Interviewer: Which surface of the target, an ABM domain-containing protein from Actinomycetes, does this nanobody cover?

The target sequence: MTDNNLDDELCVWTYWVRLDREDEFRRLLAQHWPTLRRLGFVLDEEPMVLRSVEDPPVYVEIFTWASEGMRPAHNHPDVIPIWEGLKALVEVRDEGRSVPGMSFPFYRRIQLQEN

The starting nanobody: QVQLQESGGGLVQAGGSLRLSCAASGSGIIIFFVGWYRQAPGKQRELVAHSPTPTRIEYADSVKGRFTISRDNAKNTVYLQMNSLKPEDTAVYYCNAEISKNFFPLEEYWGQGTQVTVSS

Here is the predicted structure of the unmutated complex.
């Protein structure tokens, strides 16, 4: 298995969720990572899922794509309905988003040194 | 509809430089995977450079150290900086990208190509 390759992509998915739709969003998000994991598209490392303390709500989902997992996920019949549903529950708040109401930047893990 | 348009090709003397651009048209698009390919007359199309992930870049051995792929996501544009050009770099250069409109699905696109000619 090549999932632990240093070339795997850590991503931080941010969702600007409509205040009146959080229960529906949480139920759907609960299916997201487990579906990706079952299909082998992400590393076997449970995601960190966060909600902003303050309203309007912002949710963050942090996970790592397995090598070669990201491309097939974007066309997979079990994944697309989840992404359609999540997209329907978000709203536009600021410019510069990857998609209206959502953001998907990639990050690299780094090790900070004291001093 | 998403279209890729290359520019920046032309005639240059050996040792010179060119910068190719590949602009993706359309609103709400996300460029995921990008690459540059080239094809000389009578030859198969070959990979020059690609970025299979936002953080990983790979080059053909024949261009390492001379060519640099980059992108500007705000402009939906991919670049290929070509330095220290040689006559064997003469080819039609094609950009290739896998692009999503509205997050999914990913679809593959090719540009029409731009001619690069390097004279001795």
């Amino acid at each position: 298995m090549t999932d632990n390759n240093l070339d795997d992509e850590l991503c931080v998915w941010t969702y600007w969720v409509r205040l009146d739709r959080e229960d529906e969003f949480r139920r759907l998000l609960a299916q997201h990572w487990p579906t990706l994991r079952r299909l082998g598209f992400v590393l076997d490392e449970e995601p960190m899922v966060l909600r902003s303390v303050e309203d309007p709500p912002v949710y963050v989902e942090i996970f790592t794509w397995a090598s070669e997992g990201m491309r097939p996920a974007h066309n997979h019949p079990d994944v697309i309905p989840i992404w359609e549903g999540l997209k329907a529950l978000v709203e536009v708040r600021d410019e510069g988003r990857s998609v209206p109401g959502m953001s998907f930047p990639f990050y690299r893990r780094i090790q900070l040194q004291e001093n | 509809q998403v279209q890729l348009q290359e520019s920046g090709g032309g005639l240059v003397q050996a040792g010179g430089s060119l910068r190719l651009s590949c602009a993706a048209s359309g609103s709400g698009i996300i460029i995921f995977f990008v690459g540059w390919y080239r094809q000389a007359p009578g030859k198969q199309r070959e990979l020059v450079a690609h970025s299979p992930t936002p953080t990983r870049i790979e080059y053909a051995d024949s261009v390492k150290g001379r060519f640099t792929i980059s992108r500007d996501n705000a402009k939906n544009t991919v670049y290929l900086q070509m330095n220290s050009l040689k006559p064997e770099d003469t080819a039609v250069y094609y950009c290739n990208a896998e692009i999503s409109k509205n997050f999914f699905p990913l679809e593959e696109y090719w540009g029409q190509g731009t001619q690069v000619t390097v004279s001795s």

Designer: It covers a helical stretch of the target from Met70 to Lys87, strand residues Trp13 and Phe104, and nearby loops. Numbering is sequential along each chain, with no antibody scheme. Every structure and change in binding here is a prediction, not a measurement.

Interviewer: What does the first round do, with valine in place of Glu98 and tyrosine in place of Leu106, both in the binder's CDR3?

Designer: It ranks worse. In the start, Glu98 forms a salt bridge with target Arg71, and Leu106 rests against target His74. The variant has no reliable modelled placement, so the contacts cannot explain the result.

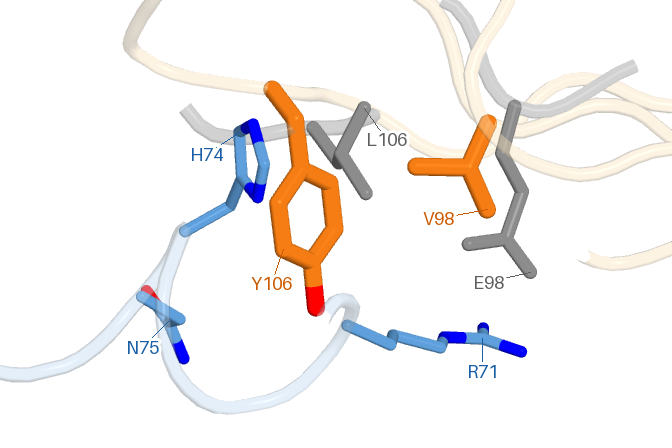
Valine in place of Glu98 and tyrosine in place of Leu106 near target Arg71, His74 and Asn75, with old side chains gray, new ones orange and target residues blue. The close-ups each come from a single predicted structure, whose polar contacts are dashed; the text goes by what most predictions agree on, which may be fewer bonds.

Interviewer: And valine in place of Phe32 in CDR1, with histidine in place of Thr55 in CDR2?

Designer: The ranking hardly moves. Position 32 nearly lets go of target His74, while position 55 settles against target Glu9. These shifts may cancel. The start remains the parent sequence, the best so far, on which each round builds.

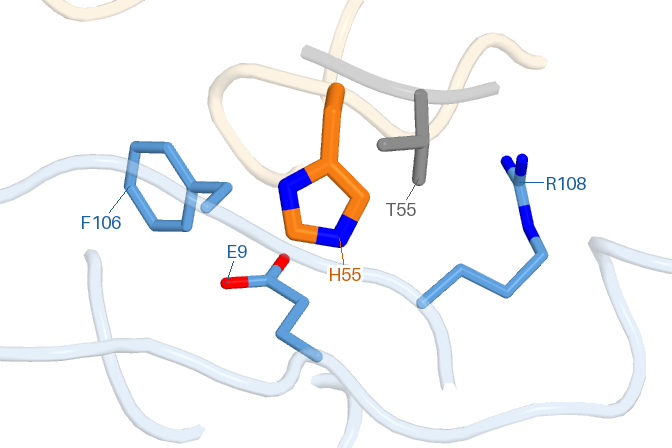
Histidine in place of Thr55, with target Glu9, Phe106 and Arg108.

Interviewer: What about tryptophan in place of Phe32?

Designer: That is predicted to bind better, and it is kept. Phenylalanine lies against target His74, whereas tryptophan also reaches the target's Met70, Phe104 and Phe106. Its larger ring system probably covers more of this mostly nonpolar patch.

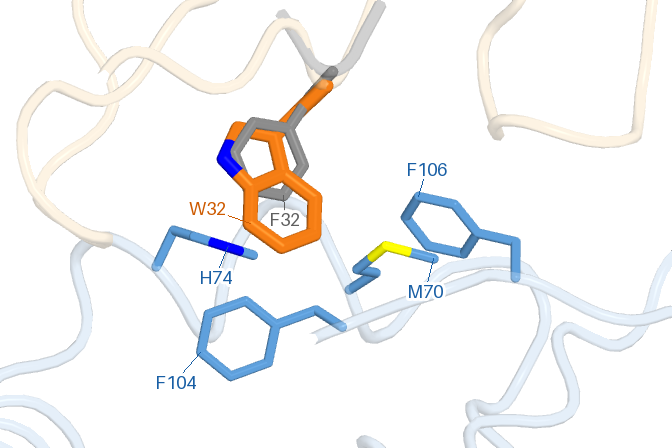
Tryptophan in place of Phe32, with target Met70, His74, Phe104 and Phe106.

Interviewer: Then isoleucine in place of Trp32?

Designer: The predicted effect is negative. Isoleucine only grazes target Met70 and loses the rest of the patch. Being hydrophobic seems insufficient without the reach.

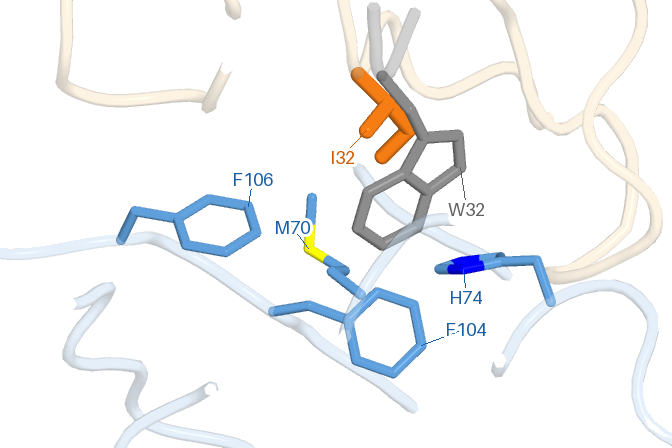
Isoleucine in place of Trp32, with target Met70, His74, Phe104 and Phe106.

Interviewer: How about valine in place of Thr55, plus tryptophan in place of Phe103 in CDR3?

Designer: The calculation favors the pair, and both join the parent sequence. Valine stays against target Glu9 but loses threonine's hydrogen bonds to it. Tryptophan occupies the same largely hydrophobic pocket as phenylalanine, including the target's Trp13, Trp83, Val99, Met102 and Phe104. It may fill that space more fully, but neither mutation can be credited alone.

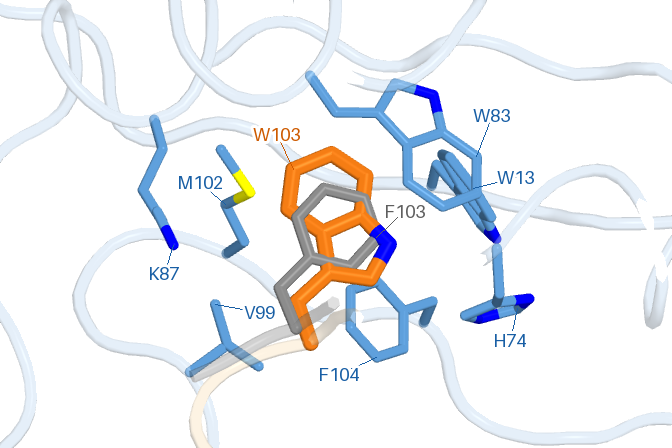
Tryptophan in place of Phe103, with target residues including Trp13, Trp83, Val99, Met102 and Phe104.

Interviewer: Suppose there is glycine in place of Val55 and phenylalanine in place of Trp103?

Designer: This ranks worse. Glycine, lacking a side chain, only brushes target Glu9. Phenylalanine gains a backbone hydrogen bond to target His74 but loses the target's Lys87, Val99 and Met102. Thinner packing at either site could be responsible.

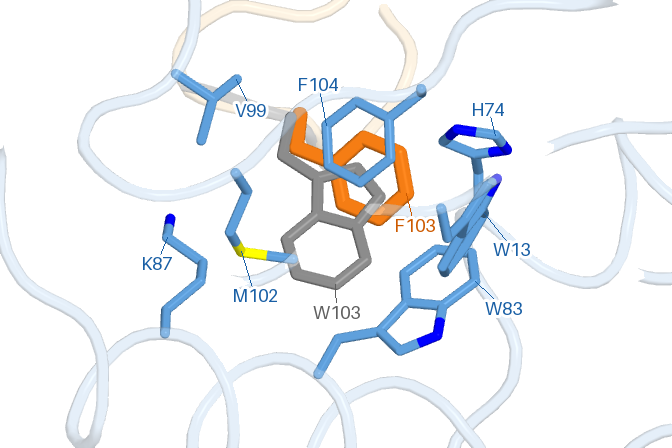
Phenylalanine in place of Trp103, with target residues including Trp13, His74, Trp83, Val99 and Met102.

Interviewer: What follows from isoleucine in place of Trp32 together with valine in place of Leu106?

Designer: They are predicted to bind worse. Isoleucine retains only target His74. Valine loses target Arg71, keeps His74 and adds a backbone hydrogen bond to Asn75. Since isoleucine is already disfavored alone, this says little about valine.

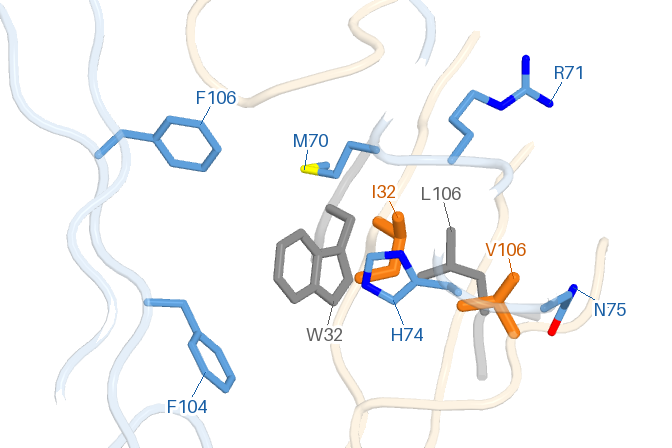
Isoleucine in place of Trp32 and valine in place of Leu106, with target residues including Met70, Arg71, His74 and Asn75.

Interviewer: And asparagine in place of Ile29, in CDR1?

Designer: The predicted effect is neutral. Isoleucine's backbone hydrogen bond to target Ser98 disappears and nothing lasting replaces it, so that bond seems to contribute little. Ile29 stays.

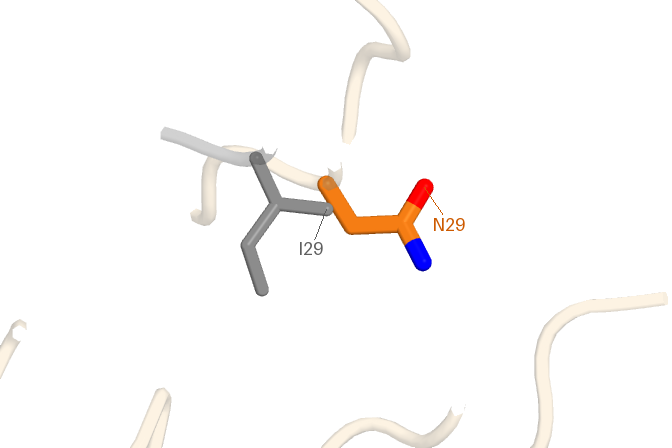
Asparagine in place of Ile29, with no target residue close enough to be drawn.

Interviewer: Next door, aspartate in place of Gly28?

Designer: It ranks about the same and is not kept. Glycine just skims target Ser98, and aspartate finds no stable partner, so its charge probably lies outside the interface.

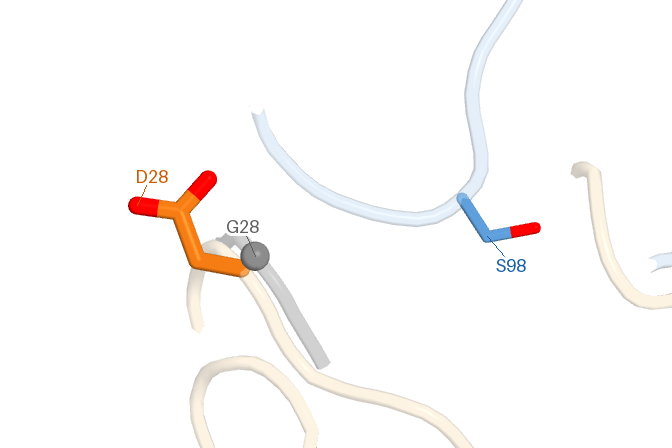
Aspartate in place of Gly28, with target Ser98.

Interviewer: What of phenylalanine in place of Trp32, with proline in place of Glu98?

Designer: The combination is disfavored by the calculation. Phenylalanine gives up tryptophan's patch and scarcely meets target His74. Proline still touches target Arg71 but has no charge for a salt bridge. Both losses may matter.

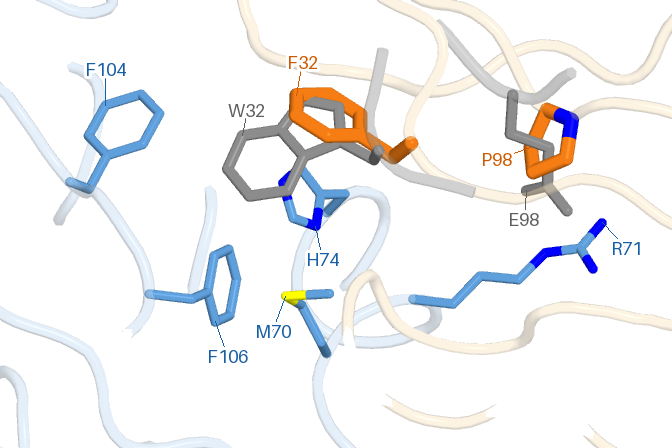
Phenylalanine in place of Trp32 and proline in place of Glu98, with target Met70, Arg71, His74, Phe104 and Phe106.

Interviewer: How does threonine in place of Ile30, in CDR1, fare?

Designer: Predicted binding is essentially unchanged. Isoleucine leans on the target's Ser98 and Phe104, while threonine hydrogen-bonds to Ser98 instead. The trade looks even, and Ile30 remains.

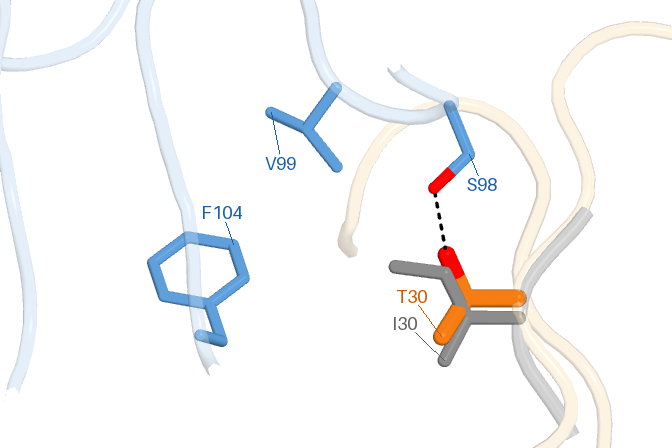
Threonine in place of Ile30, with target Ser98, Val99 and Phe104.

Interviewer: And aspartate in place of Glu98?

Designer: The calculation has no clear preference, so glutamate stays. The shorter acid loses its packing against target Arg71 but keeps the salt bridge, suggesting that charge matters more than length.

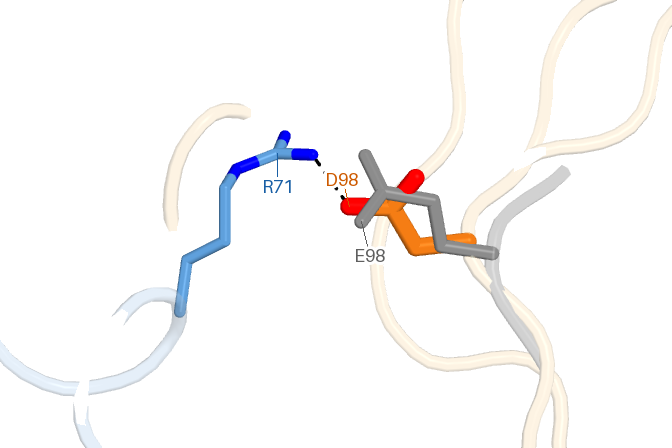
Aspartate in place of Glu98, with target Arg71.

Interviewer: What happens with arginine in place of the binder's Phe104, in CDR3?

Designer: It is predicted to bind far worse. The phenylalanine ring nestles among the target's helical residues His74, Ile80, Trp83, Glu84 and Lys87. Arginine holds none of them steadily, not even the acidic Glu84. This site probably needs a nonpolar surface, and burying a charge there would be costly.

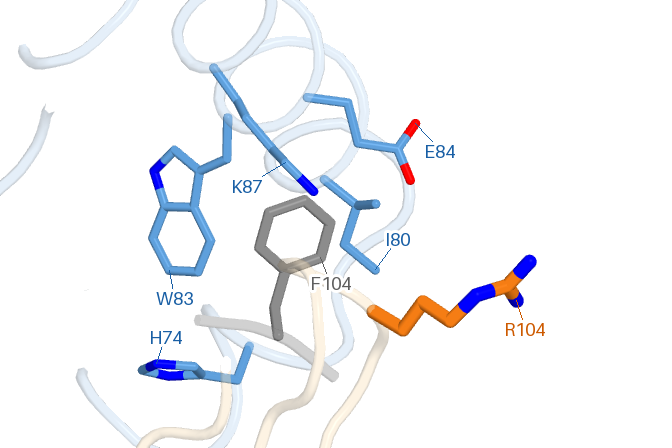
Arginine in place of binder Phe104, with target His74, Ile80, Trp83, Glu84 and Lys87.

Interviewer: Consider leucine in place of Phe33 in CDR1, with threonine in place of Ser51 in CDR2.

Designer: The predicted effect is positive, and both are carried forward. Leucine keeps target Met70 but loses target Arg71, and threonine drops serine's faint contact with that arginine. Elsewhere, binder Val55 gains a backbone hydrogen bond to target Arg108, and the binder's own framework Arg71 meets target Phe106. The binder may sit slightly differently, though the mutated residues' contacts do not explain the gain.

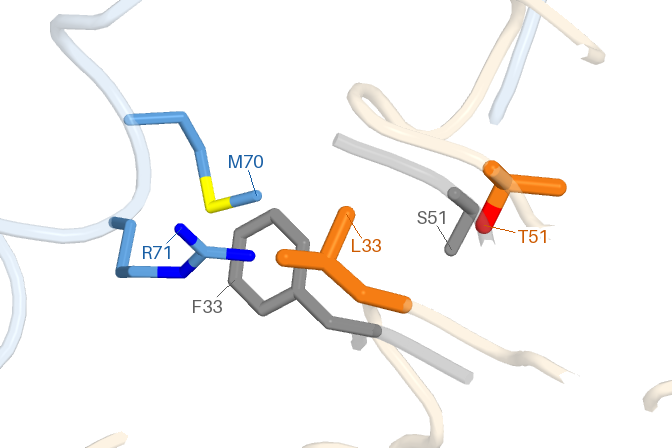
Leucine in place of Phe33 and threonine in place of Ser51, with target Met70 and Arg71.

Interviewer: And isoleucine in place of Pro54, in CDR2?

Designer: It ranks better and enters the parent sequence. Like proline, it lies against the target's Met70 and Phe106, but packing on target Glu9 becomes a backbone hydrogen bond. Binder Val55 also gains one to Glu9 and reaches target Asp7. Proline lacks an amide hydrogen and restricts the backbone, so replacing it plausibly lets the loop pair with the target.

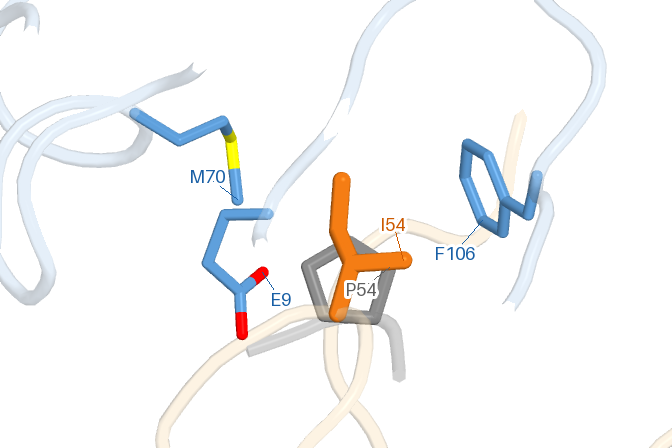
Isoleucine in place of Pro54, with target Glu9, Met70 and Phe106.

Interviewer: What about arginine in place of Glu98?

Designer: The calculation disfavors it. It still touches target Arg71, but the salt bridge gives way to neighbouring positive charges, which probably repel.

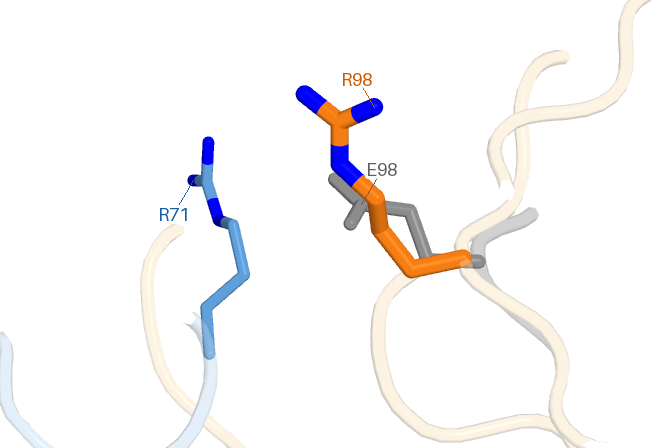
Arginine in place of Glu98, with target Arg71.

Interviewer: Which design comes out best overall?

Designer: The one carrying Trp32, Leu33, Thr51, Ile54, Val55 and Trp103. It is predicted to bind far better than the start, and its interface is modelled with confidence.

Its sequence: QVQLQESGGGLVQAGGSLRLSCAASGSGIIIWLVGWYRQAPGKQRELVAHTPTIVRIEYADSVKGRFTISRDNAKNTVYLQMNSLKPEDTAVYYCNAEISKNWFPLEEYWGQGTQVTVSS

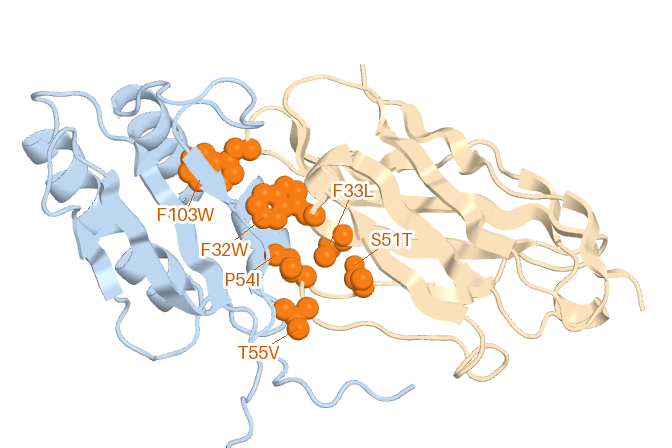
The whole final complex, with the target pale blue, the binder pale orange and side chains that differ from the start as orange spheres.

Interviewer: So what does this target want from a binder?

Designer: The predictions favor large aromatic side chains: tryptophan at binder position 32, spanning the target's Met70, His74, Phe104 and Phe106, and phenylalanine at binder position 104, against target Ile80 and Trp83. Tryptophan at 103 fits the pocket by target Trp13, though its benefit is seen only alongside Val55, just as Leu33 and Thr51 are favored only as a pair.

They also favor an acid at binder position 98, facing target Arg71, and isoleucine at 54, hydrophobic yet able to hydrogen-bond through its backbone to target Glu9. Binder positions 28 to 30 each tolerate the polar replacement tried. On these predictions, avoid shrinking Trp32, keeping proline at 54, or putting a positive charge at binder position 98 or, above all, 104.